Mutating an antibody Fv against phosphoribosylglycinamide formyltransferase

The target is phosphoribosylglycinamide formyltransferase from Microbacteriaceae: MDPWHPLVERVRAVCLELPEAVEVEAWGRPTFRAAKPIFVHVSASMERPLSIVLKTDPVEHLALVQDDRFFGPPYYDRDHWVGVDLDRPETDWALIAELIETSYRQVANRRQLTALDAMRPEHAGP

The starting binder's heavy (HC) and light (LC) chains, each numbered sequentially: VH: EVQLVESGGGLVQPGGSLRLSCAASGFDFDDSSIHWVRQAPGKGLEWVAYINPSSSRPYYADSVKGRFTISADTSKNTAYLQMNSLRAEDTAVYYCARFEFDIDEEDVFRFYWGQGTLVTVSS VL: DIQMTQSPSSLSASVGDRVTITCRASQSFEIYVAWYQQKPGKAPKLLIYSDDKLESGVPSRFSGSRSGTDFTLTISSLQPEDFATYYCQQISLYDNHTFGQGTKVEIK

All structures and outcomes here are computed predictions, and none has been measured.

1. HC Phe109, in CDR-H3, rests against target Trp27. How does HC Phe109 to Gly rate as a change to binding? Result: most likely neutral, by prediction, so the parent sequence (the best so far) stays. Glycine only grazes Trp27, suggesting that the phenyl ring adds little here.

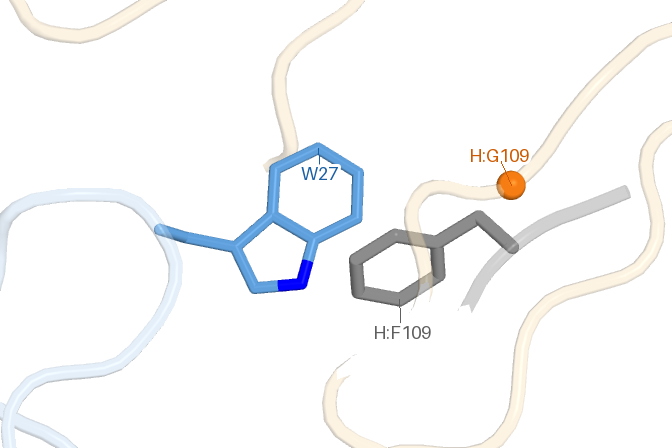
HC Phe109 to Gly beside target Trp27, with the old side chain gray, the new residue orange and the target blue. Only one of the repeated predictions is pictured each time, with dashes for its possible hydrogen bonds; the description keeps to bonds found in a majority of the models.

2. LC Leu93, in CDR-L3, touches target Trp27, Tyr75 and Tyr76. Is LC Leu93 to Met helpful, harmful or neutral? Result: predicted neutral, and not kept. Methionine retains Trp27 and Tyr76 and trades Tyr75 for target His41. One sizeable hydrophobic side chain apparently substitutes for another.

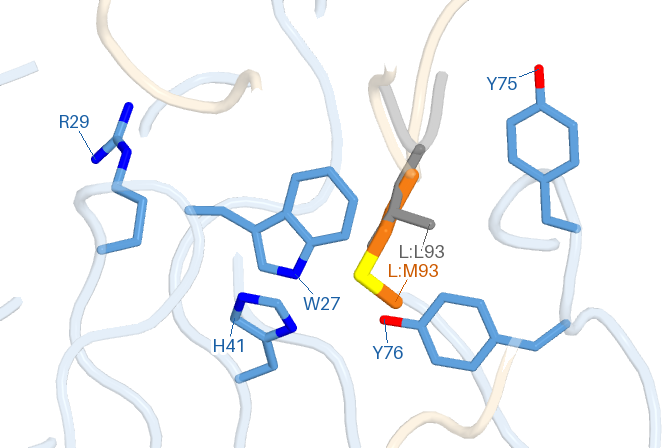
LC Leu93 to Met among target Trp27, His41, Tyr75 and Tyr76.

3. HC Ser33 (CDR-H1) touches target Tyr75, while HC Asp104 (CDR-H3) meets target Pro37 and hydrogen-bonds with Arg33 and Ile38. What do HC Ser33 to Phe and HC Asp104 to Ser together mean for binding? Result: predicted binding is unaltered, and neither is kept. Phe33 reaches target Arg78 as well as Tyr75, while Ser104 has only a backbone hydrogen bond with Ile38. Gains and losses may cancel.

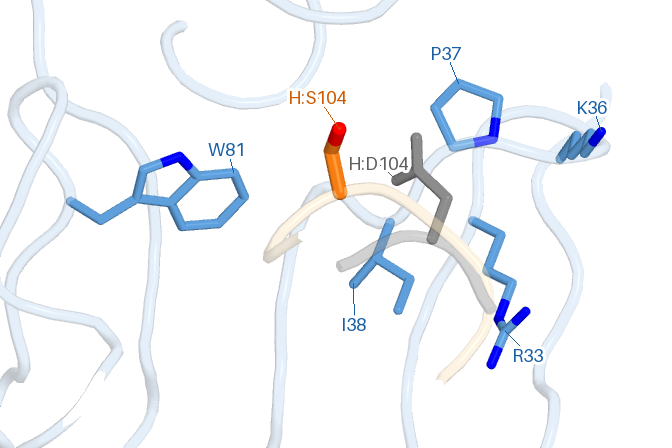
HC Asp104 to Ser near target Arg33, Pro37 and Ile38.

4. HC Phe99, in CDR-H3, lies against target Tyr75. Does HC Phe99 to Asp hurt or help? Result: neither, as modelled, so the parent sequence stands. Aspartate scarcely reaches Tyr75, but HC Phe109 now contacts that ring and may compensate.

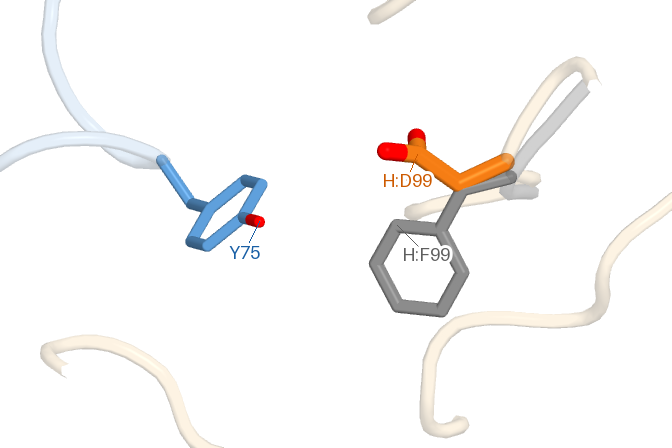
HC Phe99 to Asp beside target Tyr75.

5. HC Asp31 (CDR-H1) forms a salt bridge with target Arg78, and HC Glu106 (CDR-H3) contacts target Ala26 and Trp27. Is HC Asp31 to Trp with HC Glu106 to Ser a downgrade from the parent sequence? Result: yes, a predicted downgrade, and both are dropped. The model cannot place this design reliably, so its contacts are unknown. Removing the salt bridge could matter, but either mutation may be responsible.

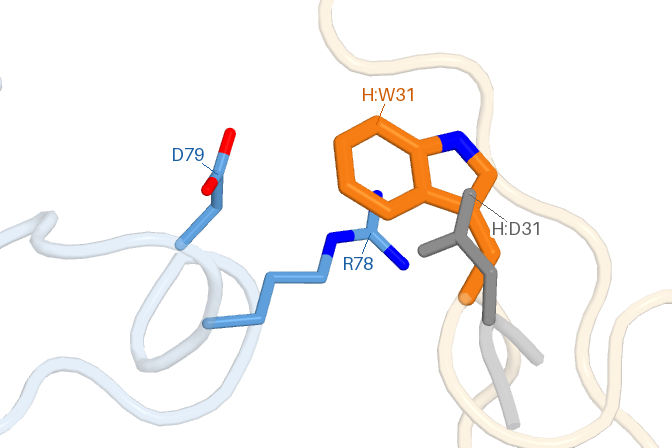
HC Asp31 to Trp near target Arg78 and Asp79.

6. LC Asp95, in CDR-L3, has no consistent contact with the target. How does LC Asp95 to Pro rate? Result: predicted to be strongly beneficial, and this design becomes the parent sequence. Proline settles against target Pro74, and HC His35 gains a hydrogen bond to target Tyr75, although LC Tyr94 loses contacts. The nonpolar ring probably suits Pro74 better than a carboxylate does, and may also stiffen the loop.

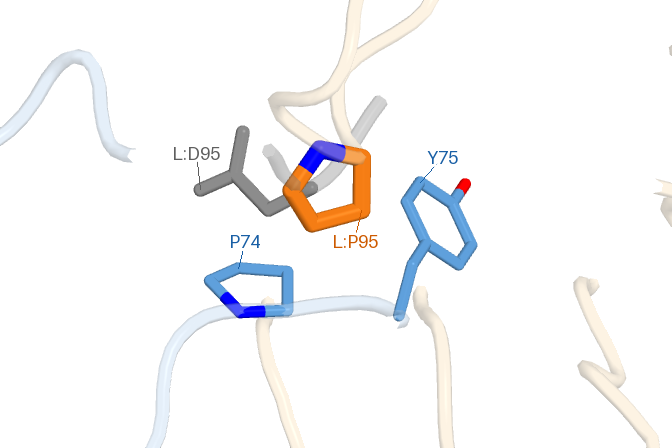
LC Asp95 to Pro beside target Pro74 and Tyr75.

7. HC Arg57, in CDR-H2, forms a salt bridge with target Asp77. Is HC Arg57 to Lys helpful, harmful or neutral? Result: neutral in the prediction, so arginine stays. Lysine finds no lasting partner on the target, which suggests that this salt bridge contributes little.

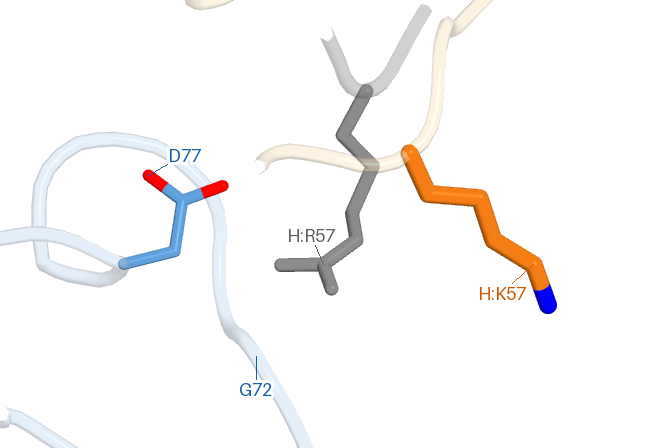
HC Arg57 to Lys near target Gly72 and Asp77.

8. In CDR-L1, LC Glu30 forms a salt bridge with target Arg29, and LC Tyr32 leans on target Trp27. What do LC Glu30 to Met and LC Tyr32 to Lys together mean for binding? Result: enhanced predicted binding, and both join the parent sequence. Met30 only brushes Trp27 and Arg29, while Lys32 keeps the Trp27 contact. Elsewhere, HC Phe101 reaches Trp27 and HC Tyr59 hydrogen-bonds to target Glu47. These gains may outweigh the salt bridges lost at LC 30 and HC 57, but neither mutation can be credited alone.

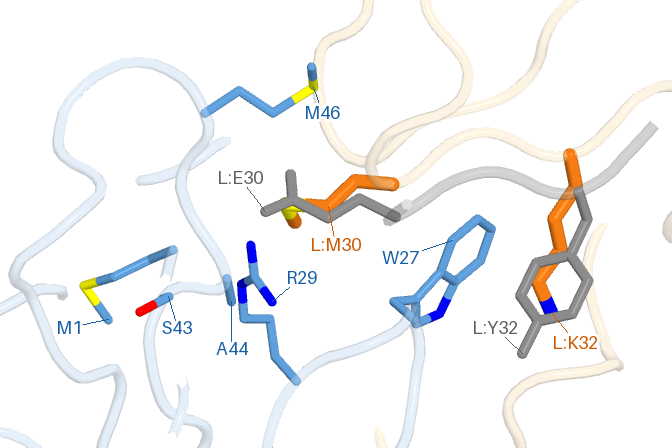
LC Glu30 to Met and LC Tyr32 to Lys near target Trp27, Arg29 and Met46.

9. LC Leu93 now sits among target Trp27, Ala44 and Tyr76. Does LC Leu93 to Ala hurt or help? Result: it is predicted to hurt greatly, so leucine stays. Alanine loses the aromatic contacts and hardly reaches Ala44, and HC Tyr59 and HC Glu106 lose hydrogen bonds to the target. Since methionine is tolerated in design 2, this site probably needs hydrophobic bulk.

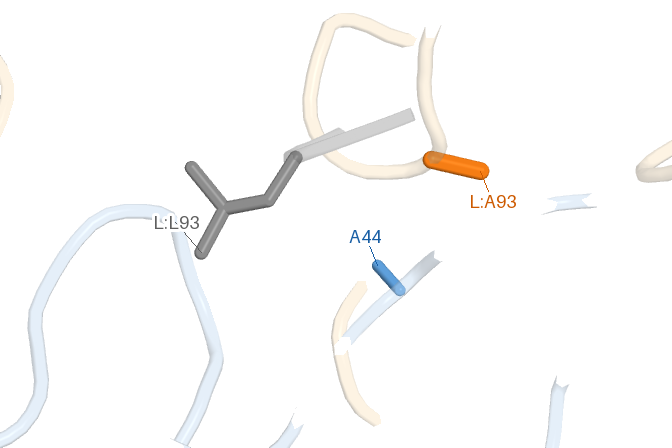
LC Leu93 to Ala beside target Ala44, with the old binder overlaid on the new pose.

10. HC Pro58, in CDR-H2, makes no persistent target contact. Should HC Pro58 to Thr count as a downgrade? Result: no, essentially a lateral move in the prediction, and it is not kept. Threonine does not engage the target either. The salt bridge from HC Arg57 to target Asp77 returns, apparently to little effect.

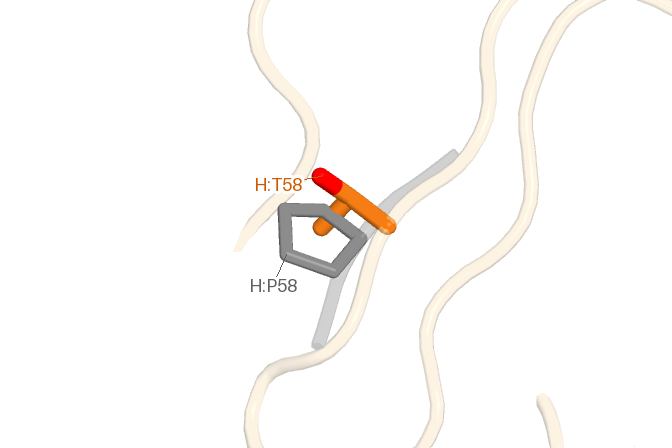
HC Pro58 to Thr, with no target residue near enough to show.

11. HC Arg57 now hydrogen-bonds to the backbone of target Gly72, and LC Met30 skims target Trp27 and Arg29. How does HC Arg57 to Lys with LC Met30 to Tyr rate? Result: most likely neutral, as computed, and neither is kept. Lys57 forms a salt bridge with target Glu47, and Tyr30 lies against target Trp27 and Gly28. The new contacts seem worth about as much as the old.

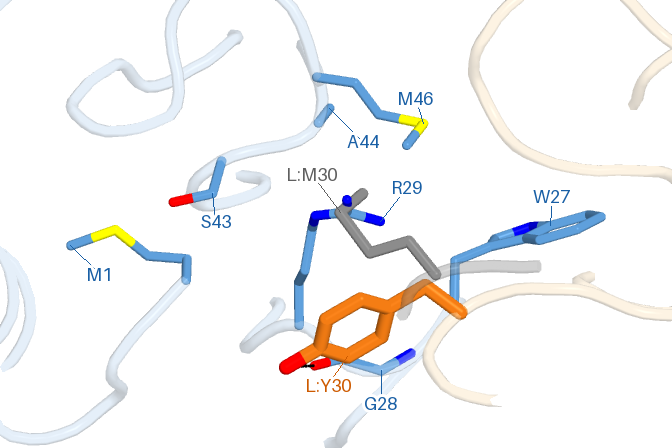
LC Met30 to Tyr near target Trp27, Gly28 and Arg29.

12. HC Phe109 still rests against target Trp27. Is HC Phe109 to Val helpful, harmful or neutral? Result: it is predicted to help, and valine enters the parent sequence. Valine keeps the Trp27 contact while LC Ile91 loses it, and the HC Asp31 backbone gains a hydrogen bond to target Arg78. A compact side chain may fit better than phenylalanine while preserving contact that glycine gives up, though the contacts do not settle this.

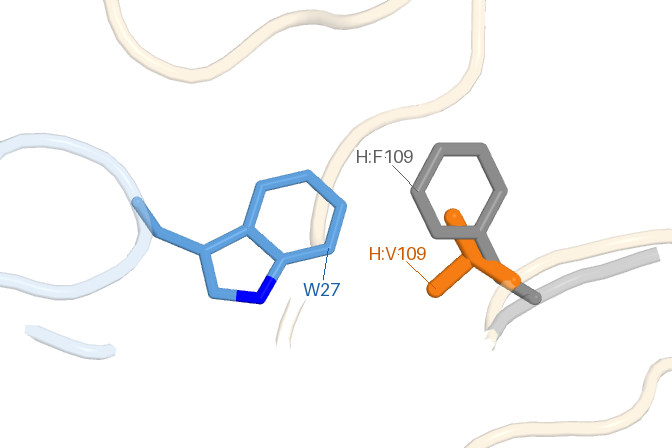
HC Phe109 to Val beside target Trp27.

13. LC Met30 now touches target Met46. What does LC Met30 to Gly mean for binding? Result: modelled binding is unaltered, so methionine stays. Glycine just grazes target Trp27 and Arg29, while LC Phe29 picks up target Gly28. The methionine side chain appears dispensable.

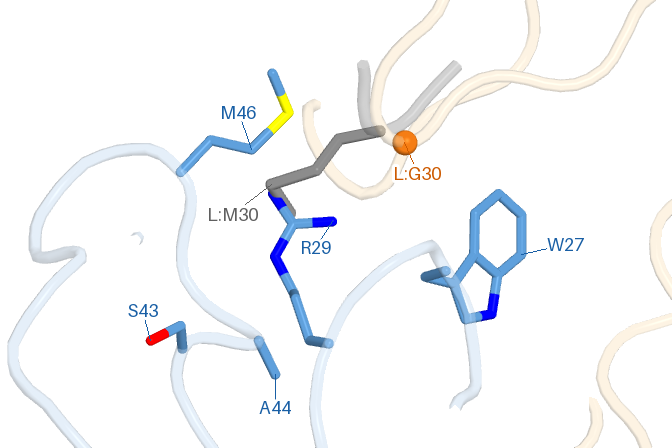
LC Met30 to Gly near target Trp27, Arg29 and Met46.

14. HC Ile103 (CDR-H3) contacts target Ile38, Tyr76 and Trp81, and LC His97 (CDR-L3) touches and hydrogen-bonds to target Tyr75. Does HC Ile103 to Phe with LC His97 to Phe hurt or help? Result: the pair sharply hurts predicted binding and is dropped. Phe103 loses Ile38. Phe97 still touches Tyr75 but cannot hydrogen-bond, and HC His35 and HC Tyr50 also lose their bonds to that residue. Disruption of this polar network is a plausible cause, though the mutations are not tested separately.

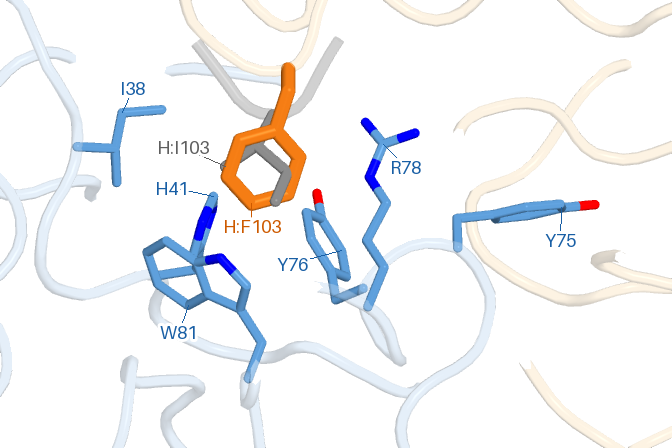
HC Ile103 to Phe among target Ile38, Tyr75, Tyr76 and Trp81.

15. HC Phe99 contacts target Tyr75, and HC Val109 contacts target Trp27. Is HC Phe99 to Asp with HC Val109 to Gly a downgrade? Result: yes, a large predicted downgrade, and neither is kept. Asp99 touches and hydrogen-bonds to Tyr75, but Gly109 loses hold of the target. HC His35 loses its bond to Tyr75, and HC Asp31 its salt bridge with target Arg78. Each new residue is tolerated alone in the starting binder, so the two hydrophobic positions may cover for each other, or the current parent sequence may be less forgiving.

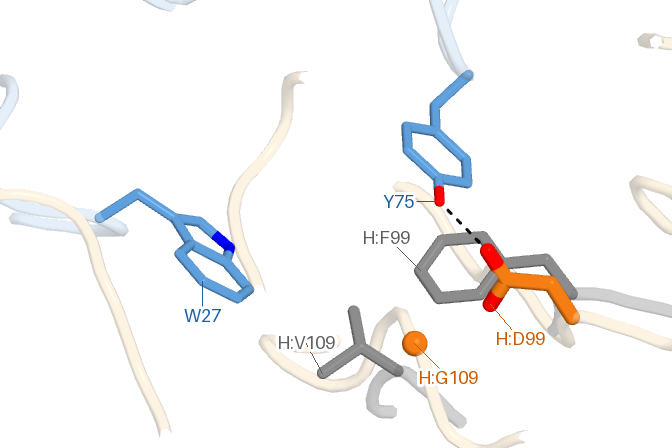
HC Phe99 to Asp and HC Val109 to Gly beside target Trp27 and Tyr75.

16. HC Ser54, in CDR-H2, lightly brushes target Asp77 and Arg78. How does HC Ser54 to Asn rate? Result: expected to be neutral, and serine stays. Asparagine makes no stable target contact, consistent with a peripheral position.

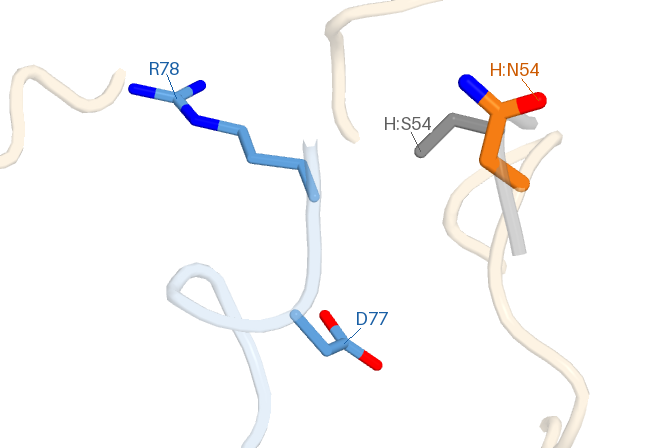
HC Ser54 to Asn near target Asp77 and Arg78.

Design 12 is the best overall, with a confidently modelled interface and far better predicted binding than the start. It carries LC Glu30 to Met, LC Tyr32 to Lys, LC Asp95 to Pro and HC Phe109 to Val.

Its sequence: VH: EVQLVESGGGLVQPGGSLRLSCAASGFDFDDSSIHWVRQAPGKGLEWVAYINPSSSRPYYADSVKGRFTISADTSKNTAYLQMNSLRAEDTAVYYCARFEFDIDEEDVVRFYWGQGTLVTVSS VL: DIQMTQSPSSLSASVGDRVTITCRASQSFMIKVAWYQQKPGKAPKLLIYSDDKLESGVPSRFSGSRSGTDFTLTISSLQPEDFATYYCQQISLYPNHTFGQGTKVEIK

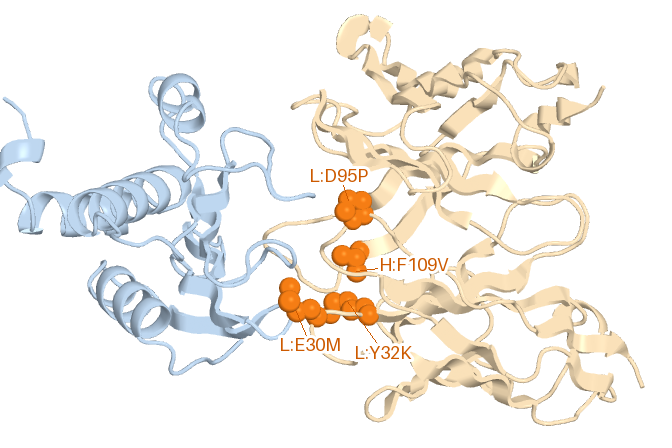
The final complex, with the target pale blue, the binder pale orange and side chains that differ from the start as orange spheres.

The predictions favor hydrophobic cover for target Trp27, Tyr75 and Tyr76, supplied by HC Phe99, HC Phe101, HC Ile103, HC Val109 and LC Leu93. Size matters: LC 93 suits leucine or methionine, whereas HC 109 does better with compact valine than with phenylalanine. Proline at LC 95, against target Pro74, gives the largest predicted gain.

The favored design also has hydrogen bonds from HC His35, HC Tyr50 and LC His97 to target Tyr75, and salt bridges from HC Asp31 to target Arg78 and from HC Glu105 to target Lys36, although their individual worth is untested. HC 54, 57 and 58 tolerate the substitutions tried, and LC 30 does not require methionine.

The predictions argue against shrinking LC 93 to alanine. They also disfavor three paired changes: removing the hydrophobic side chains at both HC 99 and HC 109, placing phenylalanine at both HC 103 and LC 97, and replacing the acidic HC Asp31 and HC Glu106 with tryptophan and serine.